Designing an antibody Fv against CsoR

The target is the bacterial copper-sensing transcriptional repressor CsoR.

Target sequence: MDSKIVHSPKHKDTLKLIKIAEGHLVGIEKMIESDRYCIDISKQILALIAILKKANTEILKRHLETCVKSAAKGENFDEKIKELESIIEYLSKGRD

Starting Fv, numbered sequentially along each chain: VH: QVQLQESGPGLVKPSQTLSLTCSFSGFSKSDPTDMDGWIRQPSGKGLEWLAYIIGEIVINYNPSLKSRLTISKDTSKNQVSLKITSVTAADTAVYFCARGEPYPFEYWGQGTLVTVSS VL: DIQMTQSTSSLSASVGDRVTITCRASQRISRQVAWYQQKPGKAVKLLIYYSYFLESGVPSRFSGSGSGTDYTLTISSLQQEDFATYFCQQSYGLFLTFGQGTKLEIK

Structure prediction before any mutation:
């Protein structure tokens, strides 16, 4: 293992949430293996879903920031906005 | 500017129920990923995690204490509470509340001392 | 149940020293480790999460490393305000555990 300087990746906040979700999923697996009460398992899954939704929101916030910066510099951002609109539409349909 | 403040009885008699409240200020409305936890520290000893609640529905307790613990959250008051039943001298400690997203605990209160004594 | 062991309970050092505090997990925990600083009369402070990410506002002399079961917190040049007790904490799975703490004292 090396002595690399610790990175601050572009999506550090999202990476943090993804890693938290990874640990949470391992916990859910253990609950299932030990036959815990199904409602308790379901609640843990709902918490995991909330964590992942937050991670996705952080990614989309970064994309929107890029669009705003492009607009401020006079760059064409219509394509980026259409991409965001399609994601919002997808999330609305899959919400249920 | 955010602050967590524990509130508790100071002194509790053995066999009674210890009730603690954590008040949050400077935070926005609750986030479903907010994890609010309770940690205690007996004098001269280490930190012991007691419980957490994520959002309003996901609750986990320290397995060694689970039968005596109840954590609850009142989002309208920005408060999280902990009850410990059937207390003994072993429950004497400084009690901290903390908030994370959901791990690790980013924000901590100053702690409140609870003494269990006749 | 995952145990976190800080084998050194007390460590003496001087201002300017490089200090390393170790923590061992009873199983592999995928870098799900945080480090906390505790001073008397003050709120506990988060220093490091995910083994090596520095929390916002924490001085860069603090760093973390490790993987698998062995994790470390390093202070590259100890300052007067760094004398405190340091705890590691794992968050792999649903139940949280802390190491016993390492008290860092002025030599």
């Amino acid at each position: 293992m090396d002595s690399k300087i610790v990175h601050s990746p572009k999506h550090k906040d999202t990476l943090k949430l993804i890693k938290i979700a990874e640990g949470h999923l391992v916990g859910i697996e253990k609950m299932i293996e030990s036959d815990r009460y199904c409602i308790d398992i379901s609640k843990q899954i709902l918490a995991l879903i909330a964590i992942l939704k937050k991670a996705n929101t952080e990614i989309l916030k970064r994309h929107l920031e890029t669009c705003v910066k492009s607009a401020a510099k006079g760059e064409n951002f219509d394509e980026k906005i259409k991409e965001l609109e399609s994601i919002i539409e997808y999330l609305s349909k899959g919400r249920d | 500017q955010v602050q967590l403040q524990e509130s508790g009885p100071g002194l509790v008699k053995p066999s009674q129920t210890l009730s603690l409240t954590c008040s949050f200020s400077g935070f926005s409305k609750s986030d479903p990923t907010d994890m609010d936890g309770w940690i205690r520290q007996p004098s001269g000893k280490g930190l012991e995690w007691l419980a957490y609640i994520i959002g309003e529905i996901v609750i986990n307790y320290n397995p060694s204490l689970k039968s005596r613990l109840t954590i609850s959250k009142d989002t309208s008051k920005n408060q999280v509470s902990l009850k410990i039943t059937s207390v003994t001298a072993a429950d004497t400690a400084v009690y901290f509340c903390a908030r994370g997203e959901p791990y690790p605990f980013e924000y901590w209160g100053q702690g409140t001392l609870v003494t269990v004594s006749s | 149940d995952i145990q976190m062991t800080q084998s050194t309970s007390s460590l003496s050092a001087s201002v300017g020293d490089r200090v390393t505090i170790t923590c061992r997990a009873s199983q592999r925990i995928s870098r799900q480790v945080a480090w906390y600083q505790q001073k008397p009369g003050k709120a506990v402070k988060l220093l490091i999460y995910y083994s090596y990410f520095l929390e916002s506002g924490v001085p860069s002399r603090f760093s973390g490393s490790g993987s698998g079961t062995d994790y470390t917190l390093t202070i590259s040049s100890l300052q007067q305000e760094d004398f405190a007790t340091y705890f590691c904490q794992q968050s792999y799975g649903l139940f949280l555990t802390f190491g016993q703490g390492t008290k860092l004292e002025i030599k």

All structures and binding outcomes here come from computation, not measurement.

Q: What does the mutation VL F53M in CDR-L2 do?

A: Computed binding goes up, and this mutant becomes the incumbent, the design that later mutants build on. The starting Fv cannot be placed reliably on the target, whereas VL M53 now rests against target K12 and L15. A flexible side chain may fit this helix better than a rigid ring.

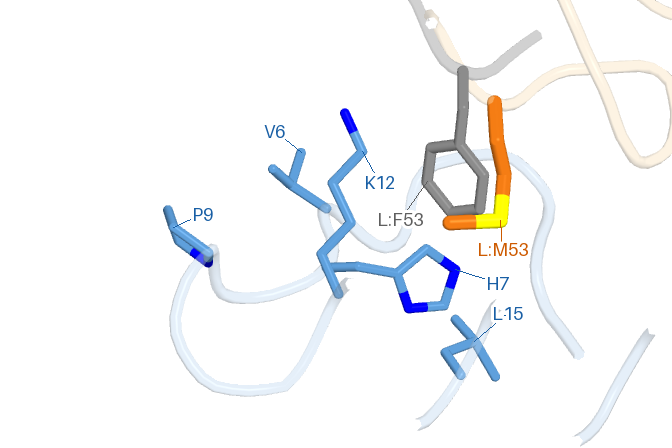
VL F53M near target K12 and L15, with the old side chain gray, the new one orange and target residues blue. The close-ups each come from a single predicted structure, whose polar contacts are dashed; the text counts only contacts that most of the models share.

Q: How does VL Y50E, in the same loop, fare?

A: It is strongly disfavored by the calculation and is dropped. VL Y50 lies against target K19 and hydrogen-bonds to it. Glutamate could in principle pair with that lysine, yet the complex loses its reliable placement, suggesting that the ring's packing matters.

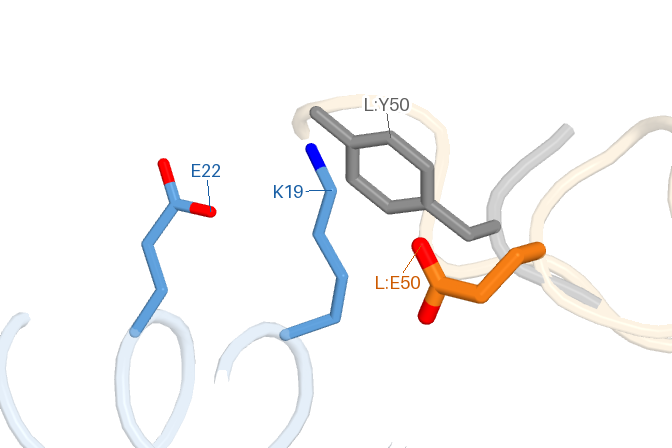
VL Y50E beside target K19 and E22.

Q: What follows from VH V58A in CDR-H2?

A: The predicted effect is positive, and the mutation is kept. Valine contacts target K43 and Q44, while alanine retains only Q44. Meanwhile VH P32 meets target A50, VH I54 meets target A47, and the VH I59 backbone hydrogen-bonds to target Q44. The smaller residue probably lets VH settle closer to the helix.

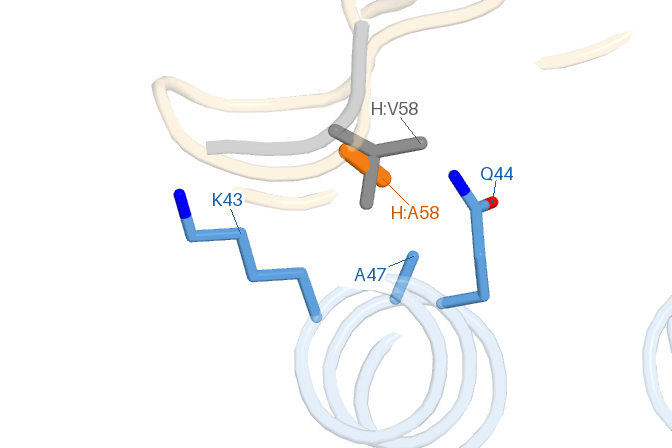
VH V58A with target K43, Q44 and A47.

Q: What about VH I57L in CDR-H2 with VL R31Q in CDR-L1?

A: Computed binding is about level, so the incumbent stays. Leucine sits against target K43 just as its isomer does. VL R31 only grazes target D2 and glutamine finds no lasting partner, so little seems to be at stake there.

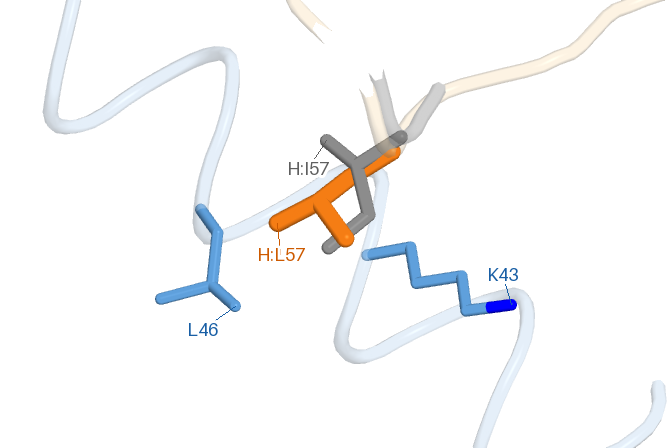
VH I57L with target K43 and L46.

Q: What is the effect of VL Y52R in CDR-L2?

A: The calculation is indifferent, and tyrosine remains. A faint contact with target V6 gives way to faint ones with target D2 and I5.

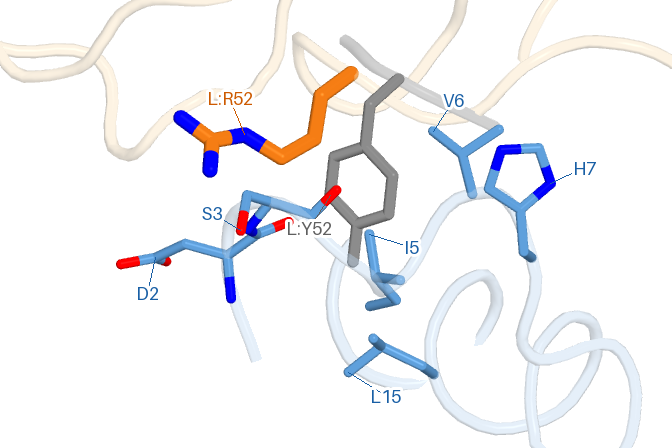
VL Y52R near target D2, I5 and V6.

Q: How does VH Y103H in CDR-H3 compare?

A: It roughly ties with the incumbent and is not adopted. Either ring leans on target I20, so histidine appears to do the same job here.

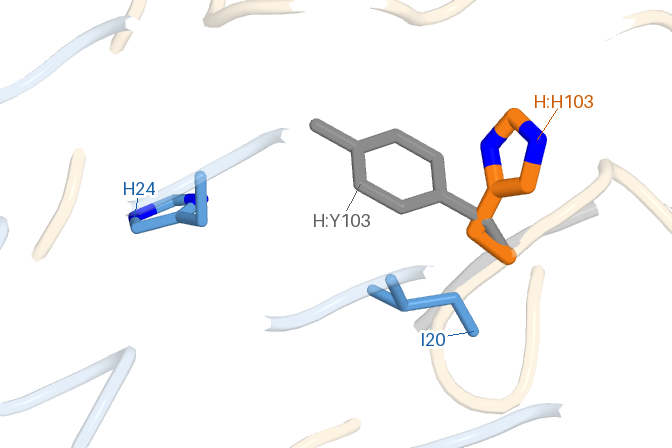
VH Y103H with target I20 and H24.

Q: What happens with VH I54S in CDR-H2 plus VL Y52M?

A: Computed binding goes down, and neither is kept. VH I54 covers target A47, which the small, polar serine hardly reaches. VL M52 gives up only a marginal contact with target V6. Lost hydrophobic packing is the likelier cause, though the pair does not isolate it.

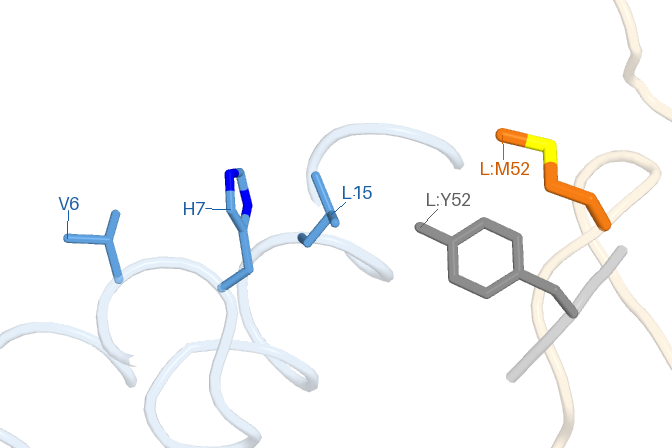
VL Y52M near target V6, H7 and L15.

Q: And VH P32D in CDR-H1 with VL Q32H in CDR-L1?

A: This mutant is superior by the score and becomes the incumbent. The aspartate loosens proline's contact with target A50. VL Q32 lies against target K19 and hydrogen-bonds to its backbone, while histidine rests on target E22 instead. The VL L54 backbone gains a hydrogen bond to target K12, and VL E55 a salt bridge to target K16. These polar links may explain the gain, but neither mutation can be credited alone.

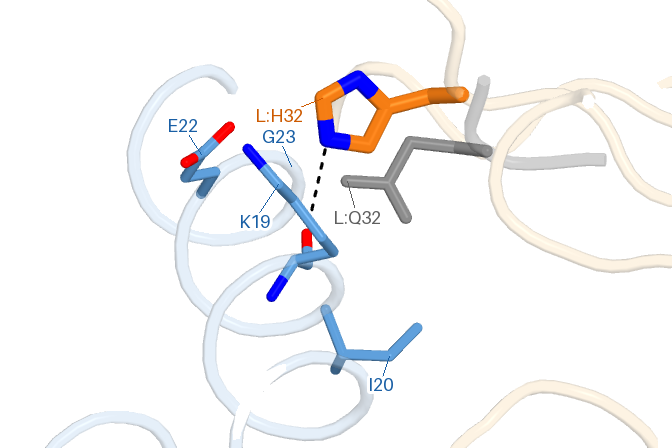
VL Q32H with target K19 and E22.

Q: What comes of VH T33V in CDR-H1 with VH A58Q in CDR-H2?

A: Computed binding falls sharply, so the incumbent stands. Valine keeps threonine's packing against target A50, I51 and K54 but has no hydroxyl to hydrogen-bond to that lysine. Glutamine spreads over target K43, Q44 and A47, while the VH I54 and VH I59 contacts that arrived with alanine vanish. New packing elsewhere does not compensate. The missing hydroxyl, the added bulk or both could be responsible.

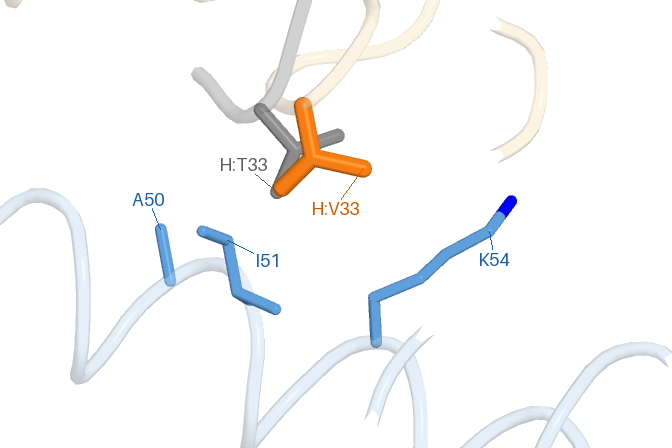
VH T33V with target A50, I51 and K54.

Q: What does VH P104L do in CDR-H3?

A: The predicted effect is neutral, and the incumbent is unchanged. Leucine keeps proline's contact with target I20 and adds target K16. Gains elsewhere, including a salt bridge from VH E101 to target K54, may be offset by losses such as the hydrogen bond from VH N60 to target Q44.

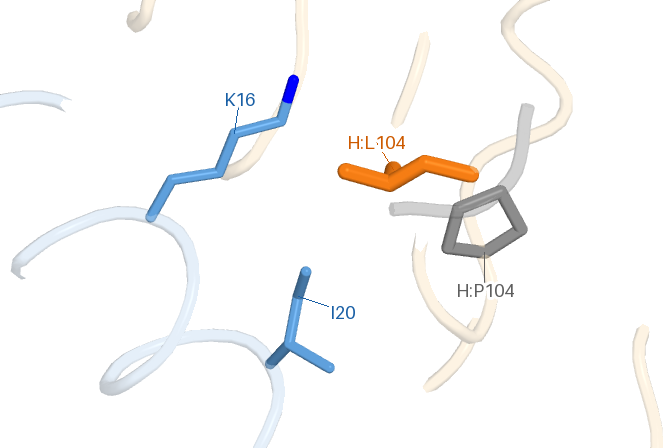
VH P104L with target K16 and I20.

Q: How do VL G93M and VL L94Q fare together in CDR-L3?

A: The mutant is far inferior by the score and is discarded. VL G93 makes a backbone-to-backbone hydrogen bond with target G23, which methionine trades for contact with target K30. VL L94 spans target H24, G27, M31 and Q44, and glutamine keeps only M31. Both changes plausibly disturb a close fit against the helix.

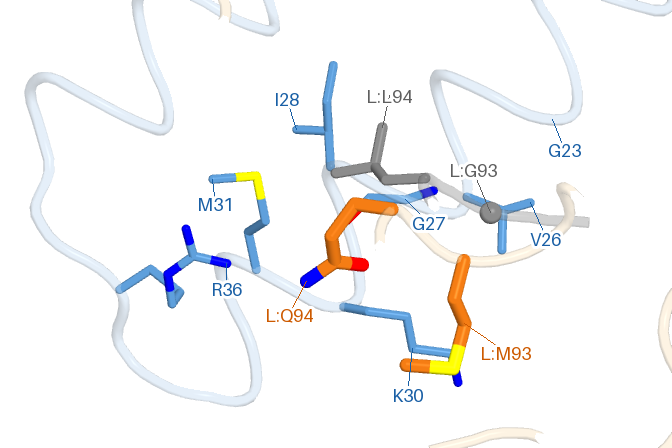
VL G93M and VL L94Q near target G23, G27, K30 and M31.

Q: What about VL G93Y alone?

A: The predicted effect is negative, so glycine stays. Tyrosine reaches target V26 and K30, but the backbone bond to target G23 goes, as does the bond from VH N60 to target Q44. The new contacts apparently cannot replace the close approach that glycine allows.

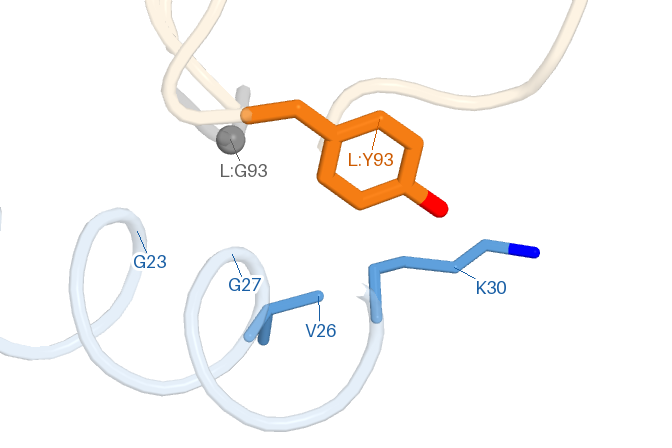
VL G93Y with target G23, V26 and K30.

Q: What results from VH P102V in CDR-H3 with VL H32Y in CDR-L1?

A: The calculation heavily disfavors the pair, and neither is retained. VH P102 contacts target L17, I20 and I51, and valine loses L17. The tyrosine keeps target E22 and hydrogen-bonds to the backbone of target G23, while VL G93 loses its own bond there. Competition for that backbone and a reshaped CDR-H3 are both possible causes.

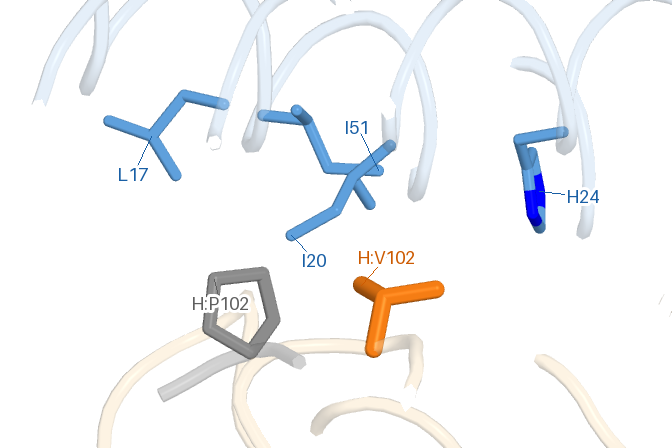
VH P102V with target L17, I20 and I51.

Q: How does the framework mutation VL Y49E compare?

A: Computed binding hardly moves, and tyrosine stays. Glutamate preserves the packing against target K16 and adds a salt bridge, but VH E106 loses its bridge to the same lysine. One ion pair seems simply to replace another.

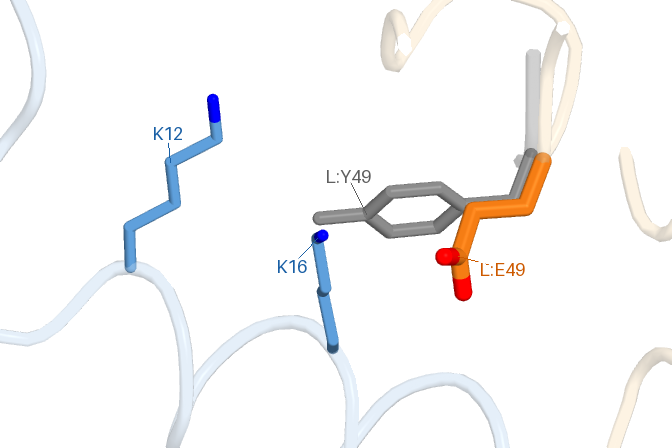
VL Y49E with target K12 and K16.

Q: What happens with VL G93L?

A: Computed binding goes down, leaving the incumbent in place. Like tyrosine, leucine contacts target V26 and K30 and forfeits the bond to target G23. Hydrogen bonds from VL Y50 to target K19 and from VH N60 to target Q44 also disappear.

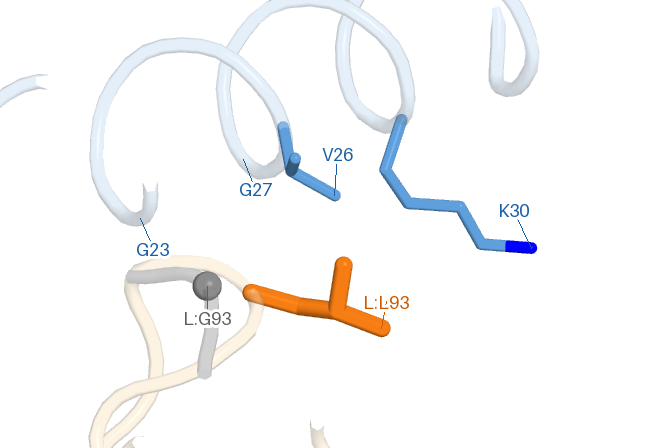
VL G93L with target G23, V26 and K30.

Q: And with the smaller, polar residue of VL G93N?

A: It is inferior by the score and is set aside. Asparagine only brushes target G27 and K30, and the bonds to target G23 and Q44 are again lost. With aromatic, aliphatic and polar replacements all disfavored, this position probably lacks room for such side chains.

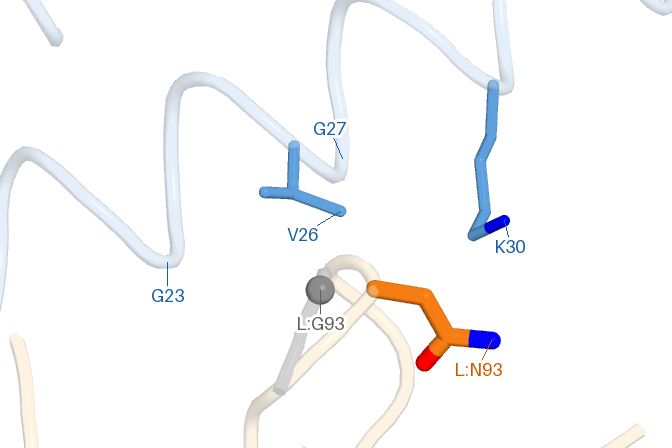
VL G93N with target G23, G27 and K30.

Q: What do VH Y103H and VH P104L do in combination?

A: Computed binding goes up, and both are kept. In the incumbent, VH Y103 lies against target K16 and I20. Histidine instead rests on target H24 and hydrogen-bonds to it, while leucine takes over proline's contact with target I20. VH E101 gains a salt bridge to target K54, though disfavored mutants show that too. Each mutation was neutral alone, the histidine on an earlier incumbent, so they may cooperate by dividing the polar and hydrophobic surface between them.

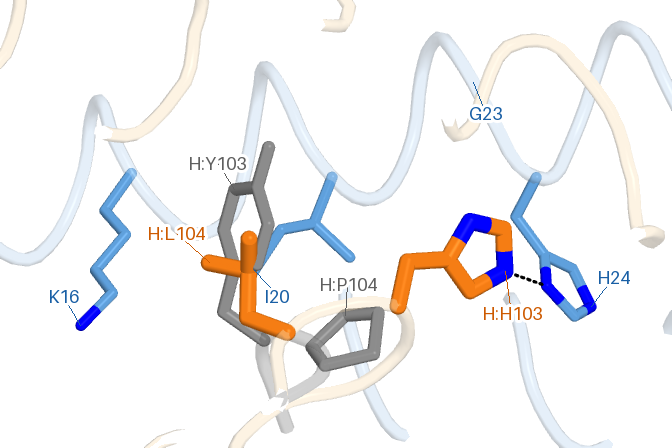
VH Y103H and VH P104L near target K16, I20 and H24, with the old binder laid onto the new pose.

This last mutant is the best overall, with a confidently modelled interface and predicted binding far above the start. It carries VH P32D, V58A, Y103H and P104L, and VL Q32H and F53M.

Final Fv: VH: QVQLQESGPGLVKPSQTLSLTCSFSGFSKSDDTDMDGWIRQPSGKGLEWLAYIIGEIAINYNPSLKSRLTISKDTSKNQVSLKITSVTAADTAVYFCARGEPHLFEYWGQGTLVTVSS VL: DIQMTQSTSSLSASVGDRVTITCRASQRISRHVAWYQQKPGKAVKLLIYYSYMLESGVPSRFSGSGSGTDYTLTISSLQQEDFATYFCQQSYGLFLTFGQGTKLEIK

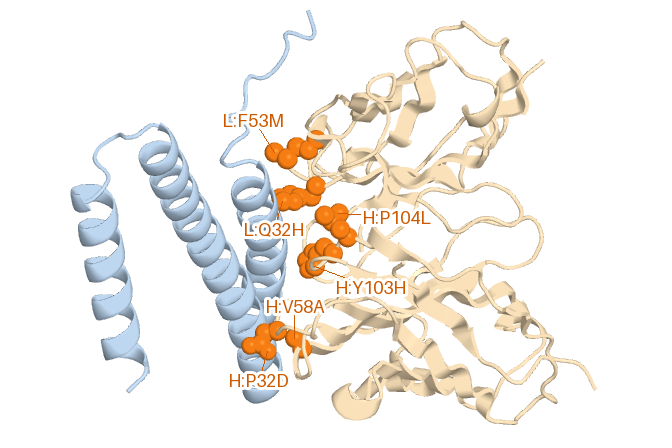
The whole final complex, with the target pale blue, the binder pale orange and side chains that differ from the start as orange spheres.

Along the target surface from K12 to M31, the predictions favor hydrophobic packing edged with polar bonds. VL M53 covers target L15, VH P102 and L104 meet target I20, and VL L94 spans target H24 to M31. Histidine at VH 103, paired with the neighboring leucine, suits target H24. Tyrosine at VL 50 holds target K19, the acidic VL E55 and VH E106 pair with target K16, and glycine at VL 93 bonds to the backbone of target G23.

Along target K43 to K54, they favor a small residue at VH 58 beside target Q44 and, less certainly, a hydrophobic one at VH 54 over target A47 and a hydroxyl at VH 33 for target K54. They argue against replacing VL G93, putting glutamate at VL 50 or adding bulk at VH 58, and they give little reward for new contacts that displace existing ones.